# Minibinder designs against a Lactobacillales STAS domain-containing protein

The target is a STAS domain-containing protein from Lactobacillales, and the sequence used here may be a single domain of it.

Target sequence: MLLSIFVFIAKVSKLKFNKANETIYISGQLFFASANSLIEYFEKQDPQENIMIDLSHVHIWDESGIDALFATLNILDTKYHSYKIVGLQTTNMKLKAKIDSINSL

Starting binder, a 73-residue minibinder: SEALAREAGLSPEQYREARRMARQYLEAGERGGMSFEEFAAFVIRESDDPEVRRGAELMRLVYREVRAEAEAQ

The site on the target has two parts. One is a largely hydrophobic N-terminal helix carrying I5, F6, F8, I9 and V12, along with the charged K11. The other is a loop surface formed by Q29, F31, F32, H59, W61 and D62. The binder meets them mainly through its helices 2, 3 and 4.

Each design is made from the best one so far, called the parent, and compared with it. All structures and outcomes here are computed predictions of the interface, not measurements.

## 1. E38P

It seems that E38P, when placed in the starting binder, is highly favorable to predicted binding. Position 38 lies in the first turn of helix 3 and only grazes target W61, whether as glutamate or proline. The contacts shift elsewhere: binder A28 moves from target D62 to F32, M34 gains target F31, and F39 gains target F8, while M21 and R31 lose target F6 and E63, respectively.

Proline often suits the start of a helix, so it may help by settling this stretch of backbone. This design becomes the parent.

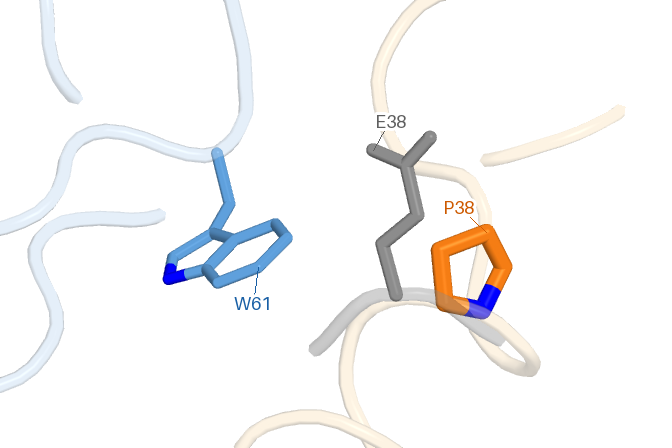
E38P beside target W61, with the old side chain in gray, the new one in orange and the target in blue. Only one of the repeated predictions is pictured each time, with dashes for its possible hydrogen bonds; some don't hold up in repeat predictions, and the text doesn't count them.

## 2. M34F

The M34F edit enhances predicted affinity for the target. From the loop before helix 3, methionine touches target F31, W61 and D62. Phenylalanine keeps these and adds target F32, and its ring plausibly fits this aromatic cluster better than a flexible chain does. Elsewhere, binder Y25 trades target F31 for F8, and Q24 loses target F32. M34F is carried forward.

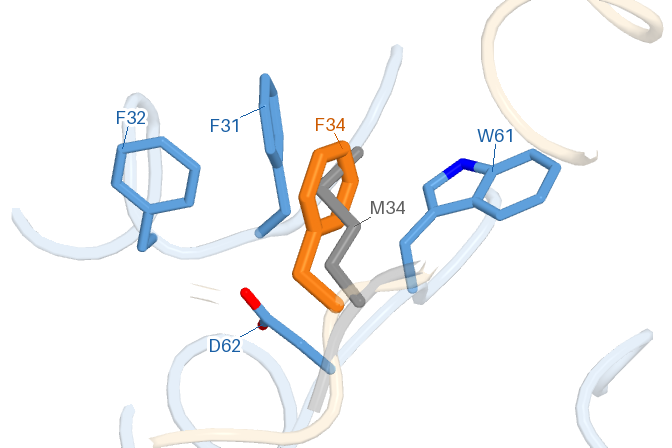
M34F with target F31, F32, W61 and D62.

## 3. R54E

Against the target, the R54E design is predicted to perform on par with the parent. This helix 4 position rests against target S4 with either side chain, and binder Q24 regains target F32. Charge appears to matter little beside the neutral serine. The parent keeps R54.

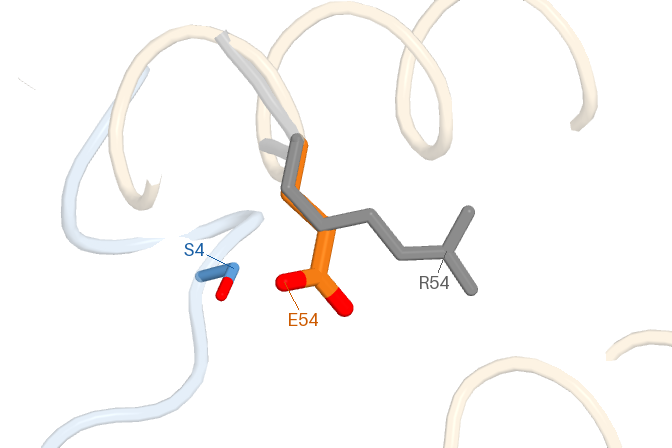
R54E beside target S4.

## 4. F36N

For F36N, modelled binding shows a large loss relative to the parent. F36, at the start of helix 3, lies against target F8, whereas asparagine finds no lasting contact with the target. Binder Y25 also loses target F8, and M59 loses target I9. A small polar amide probably cannot replace the ring in the hydrophobic packing around the target helix. F36 stays.

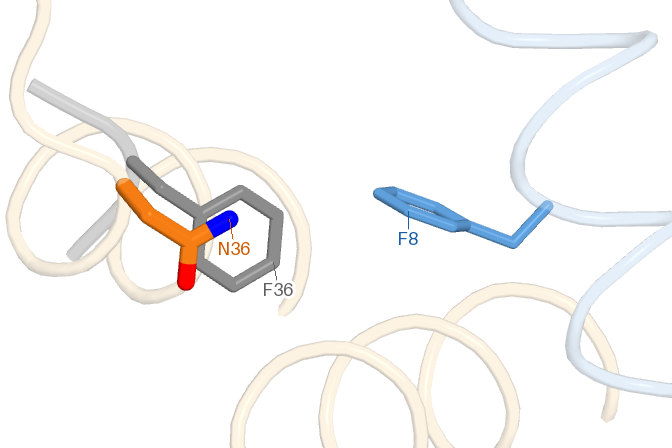
F36N beside target F8.

## 5. P38T and F39D

It seems that P38T and F39D, placed together in the parent, are highly unfavorable to predicted binding. In the parent's helix 3, P38 only brushes target W61, but F39 spans both parts of the site, touching target F8, V12, Q29, F31 and W61.

The new design cannot be placed reliably on the target, so its contacts are unknown. Burying a carboxylate in this mostly nonpolar patch is a likely cause, although losing the proline may contribute too. Neither edit is kept.

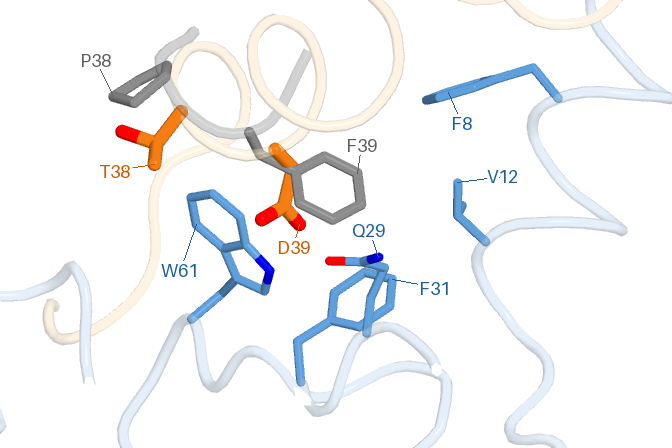
F39D and P38T laid onto the parent's pose, with target F8, V12, Q29, F31 and W61.

## 6. A56M

The A56M edit reduces predicted affinity for the target. A56, in helix 4, sits against target F8, yet the longer methionine holds no consistent target contact. Binder L10, Q14 and Y25 also come away from target L3, F6 and F8, respectively. This suggests a tight space in which extra bulk disturbs the surrounding fit. A56 stays.

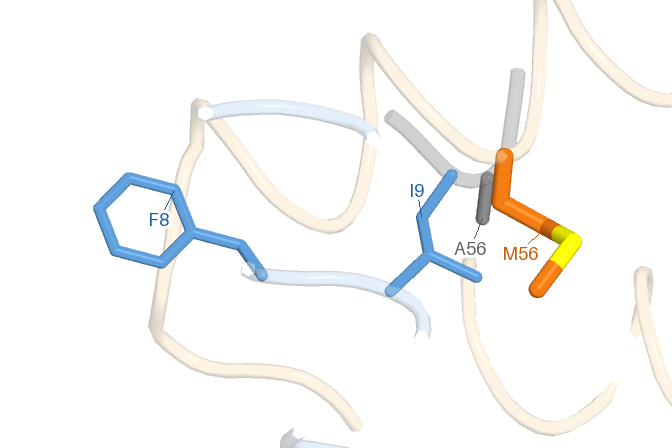
A56M with target F8 and I9.

## 7. F39M and F42Y

Against the target, the design with F39M and F42Y is predicted to perform better than the parent. Both edits are in helix 3. M39 keeps the old contacts with target V12, Q29, F31 and W61 but gives up F8. Y42 lies against target Q29, H59 and W61, as phenylalanine does, and adds a hydrogen bond to H59.

Nearby, binder S35 gains a backbone-to-backbone hydrogen bond with target W61, and P38 closes against the same tryptophan, while binder Y25 loses target F8. The new hydrogen bonds and a more pliable side chain at 39 may both help, but their shares cannot be separated. Both edits are carried forward.

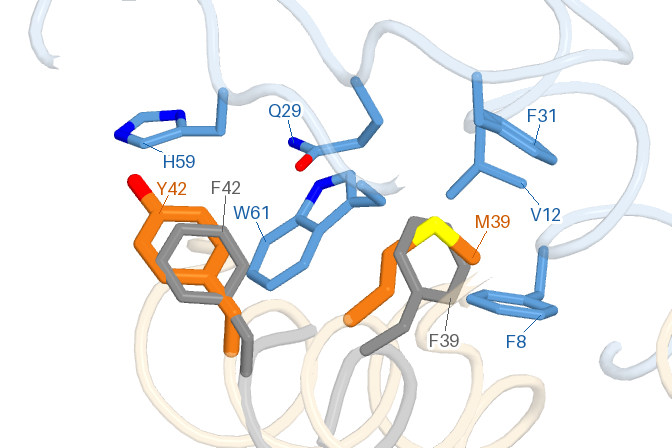
F39M and F42Y with target F8, V12, Q29, F31, H59 and W61.

## 8. F34Y and V52D

For F34Y with V52D, computed binding shows a large loss relative to the parent. In the loop, Y34 retains the contacts with target F31, F32, W61 and D62. In helix 4, V52 leans on target K11, and D52 forms a salt bridge with it instead. Meanwhile binder E51 loses target S4 and V7, and R54 loses target S4.

The cost of stripping water from the aspartate or the tyrosine hydroxyl may outweigh the salt bridge, though neither edit is tested alone. The parent is unchanged.

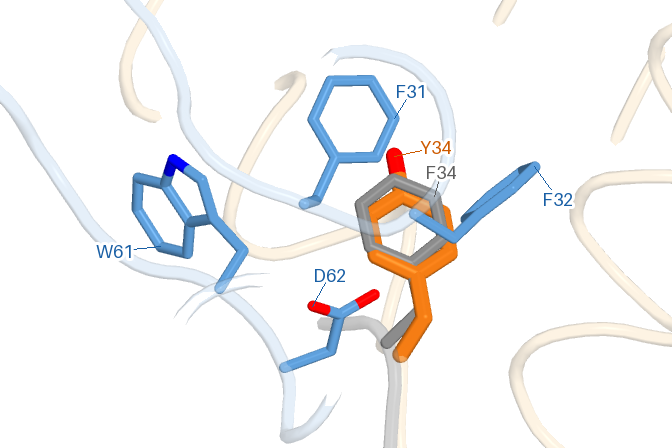
F34Y with target F31, F32, W61 and D62.

## 9. A56L

It seems that A56L, when placed in the parent, is unfavorable to predicted binding. Leucine still touches target F8, but binder F36 and V43 both lose that ring, and E51 loses target S4. New contacts from binder Q14, M21 and V43 to target I5, F6 and Q29, respectively, do not appear to compensate. As with methionine, the likely problem is crowding where alanine leaves room for target F8. A56 stays.

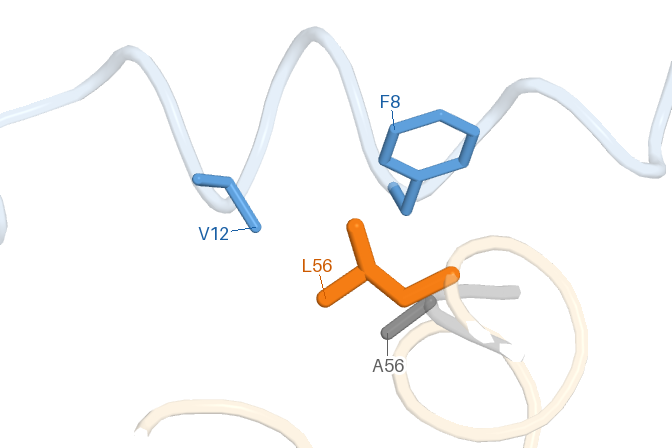
A56L with target F8 and V12.

## 10. E17D and L58T

The E17D and L58T edits together are neutral with respect to predicted affinity. Position 17 in helix 2 still meets target F6, and position 58 in helix 4 still meets target I5, although binder R54 loses target S4. The smaller side chains seem sufficient for these contacts. Neither edit is carried forward.

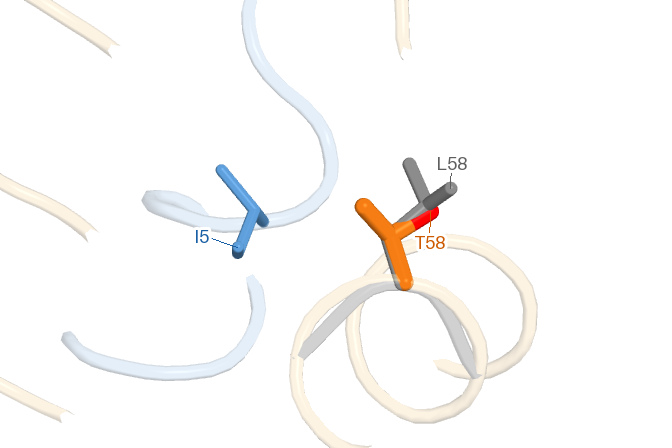
L58T beside target I5.

## 11. Q14E

Against the target, the Q14E design is expected to perform on par with the parent. Glutamine and glutamate have similar shapes, and both reach target L3 and F6 from helix 2. Binder A18 gains target I5 as M59 loses it. The added charge has no evident effect, and Q14 stays.

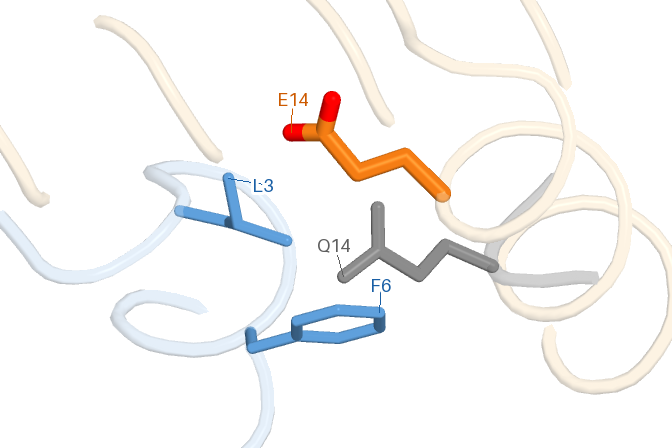
Q14E with target L3 and F6.

## 12. E51S

For E51S, modelled binding shows parity with the parent. E51 in helix 4 lies along target S4 and V7, which the shorter serine only skims. These contacts therefore seem to contribute little. The edit is not kept.

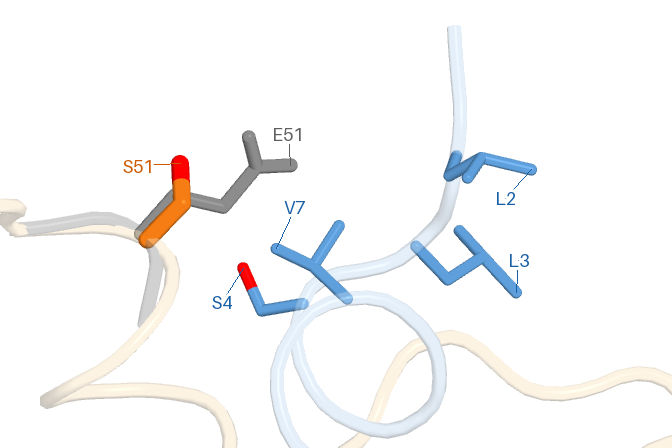
E51S with target L2, L3, S4 and V7.

## 13. Q14F

It seems that Q14F, when placed in the parent, is inconsequential for predicted binding. Phenylalanine touches target L3 and F6 just as glutamine does, and binder A18 gains target I5. A ring would seem to suit these nonpolar partners, and the contacts do not explain the lack of benefit. Q14 stays.

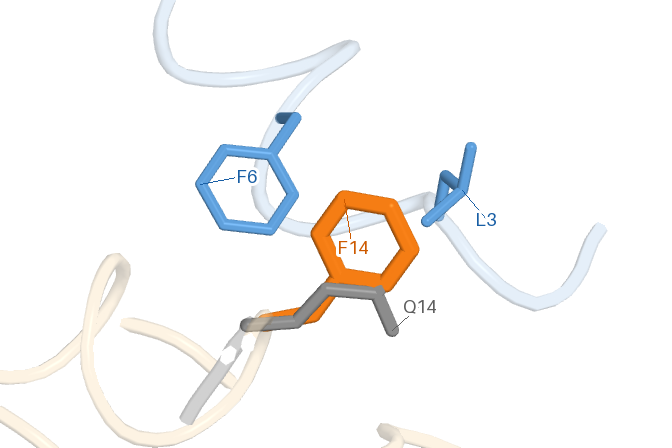
Q14F with target L3 and F6.

## 14. Q14D

The Q14D edit is neutral with respect to predicted affinity. Aspartate, though shorter and charged, keeps the contacts with target L3 and F6. Taken with glutamate and phenylalanine, this suggests that position 14 is fairly indifferent to side-chain chemistry. The parent is unchanged.

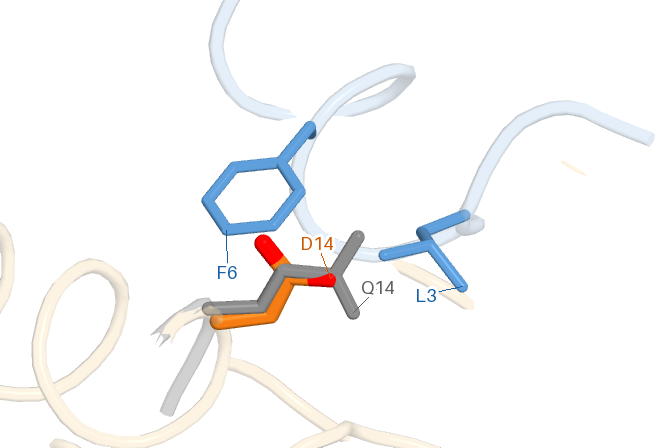
Q14D with target L3 and F6.

## 15. V43I

Against the target, the V43I design is predicted to perform about as well as the parent. V43 in helix 3 touches target F8, and isoleucine also reaches target Q29. There appears to be room for the extra carbon, but little reward for adding it beside a polar residue. V43 stays.

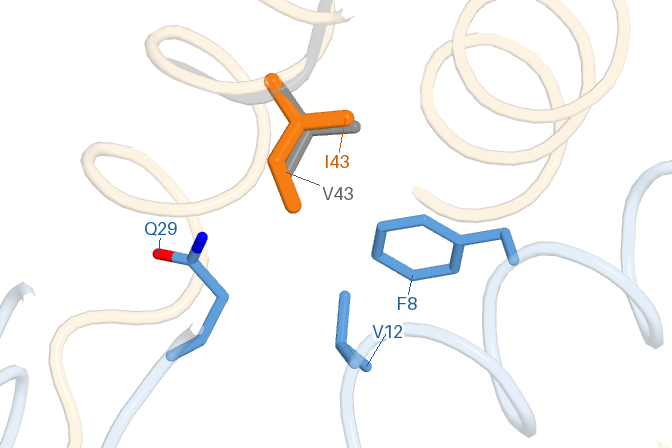
V43I with target F8, V12 and Q29.

## 16. Q14N and F34L

For Q14N with F34L, computed binding shows parity with the parent. N14 keeps target F6 and exchanges target L3 for L2. L34 covers target F31, F32, W61 and D62 as phenylalanine does, while binder M39 loses target V12. Although the edits come together, the result suggests that a branched hydrophobic side chain can stand in for the ring at 34. Neither edit is kept.

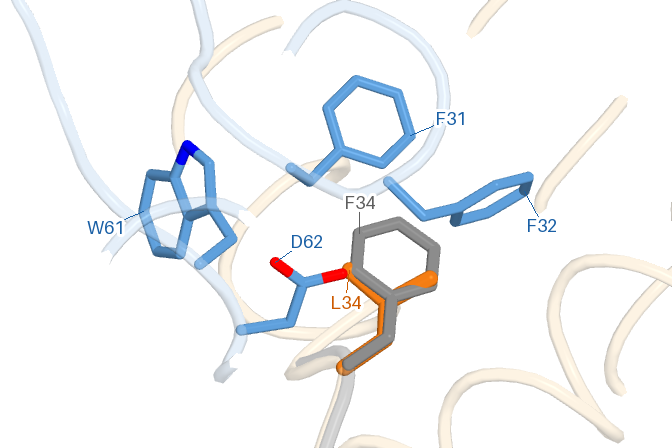
F34L with target F31, F32, W61 and D62.

## The best design

The best design overall is design 7, which carries M34F, E38P, F39M and F42Y. It is predicted to bind far better than the starting binder, and its interface is modelled with confidence.

Final sequence: SEALAREAGLSPEQYREARRMARQYLEAGERGGFSFEPMAAYVIRESDDPEVRRGAELMRLVYREVRAEAEAQ

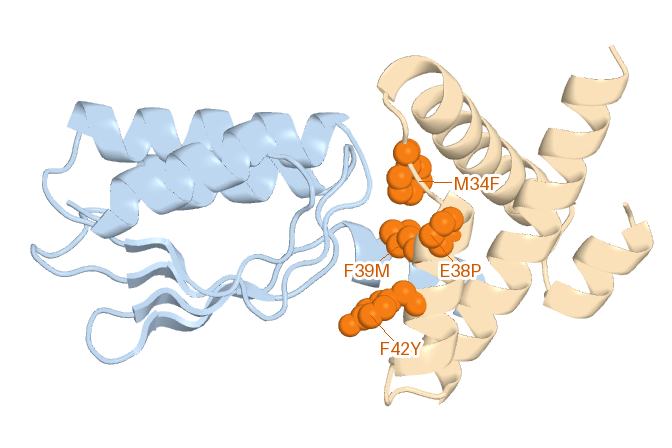
The whole final complex, with the target in pale blue, the binder in pale orange and the side chains that differ from the start as orange spheres.

## What this target wants from a binder

The predictions favor an interface carried by binder helix 3 and the loop before it. Position 34 suits a bulky hydrophobic side chain, phenylalanine or apparently leucine, against target F31, F32 and W61. Proline is favored over glutamate at 38, probably for its effect on the backbone. M39 and Y42 are favored as a pair, covering target Q29 and W61 with a hydrogen bond to target H59.

Around target F8, the predictions favor a large ring at binder position 36 and a small side chain at 56, with valine or isoleucine at 43. Binder positions 14, 17, 51, 54 and 58 tolerate the edits tried without a predicted gain.

The predictions argue against a small polar residue at 36 and against bulk at 56. They also disfavor the pairs P38T with F39D and F34Y with V52D, which suggests keeping charge out of the binder's hydrophobic contacts, even where a salt bridge can form.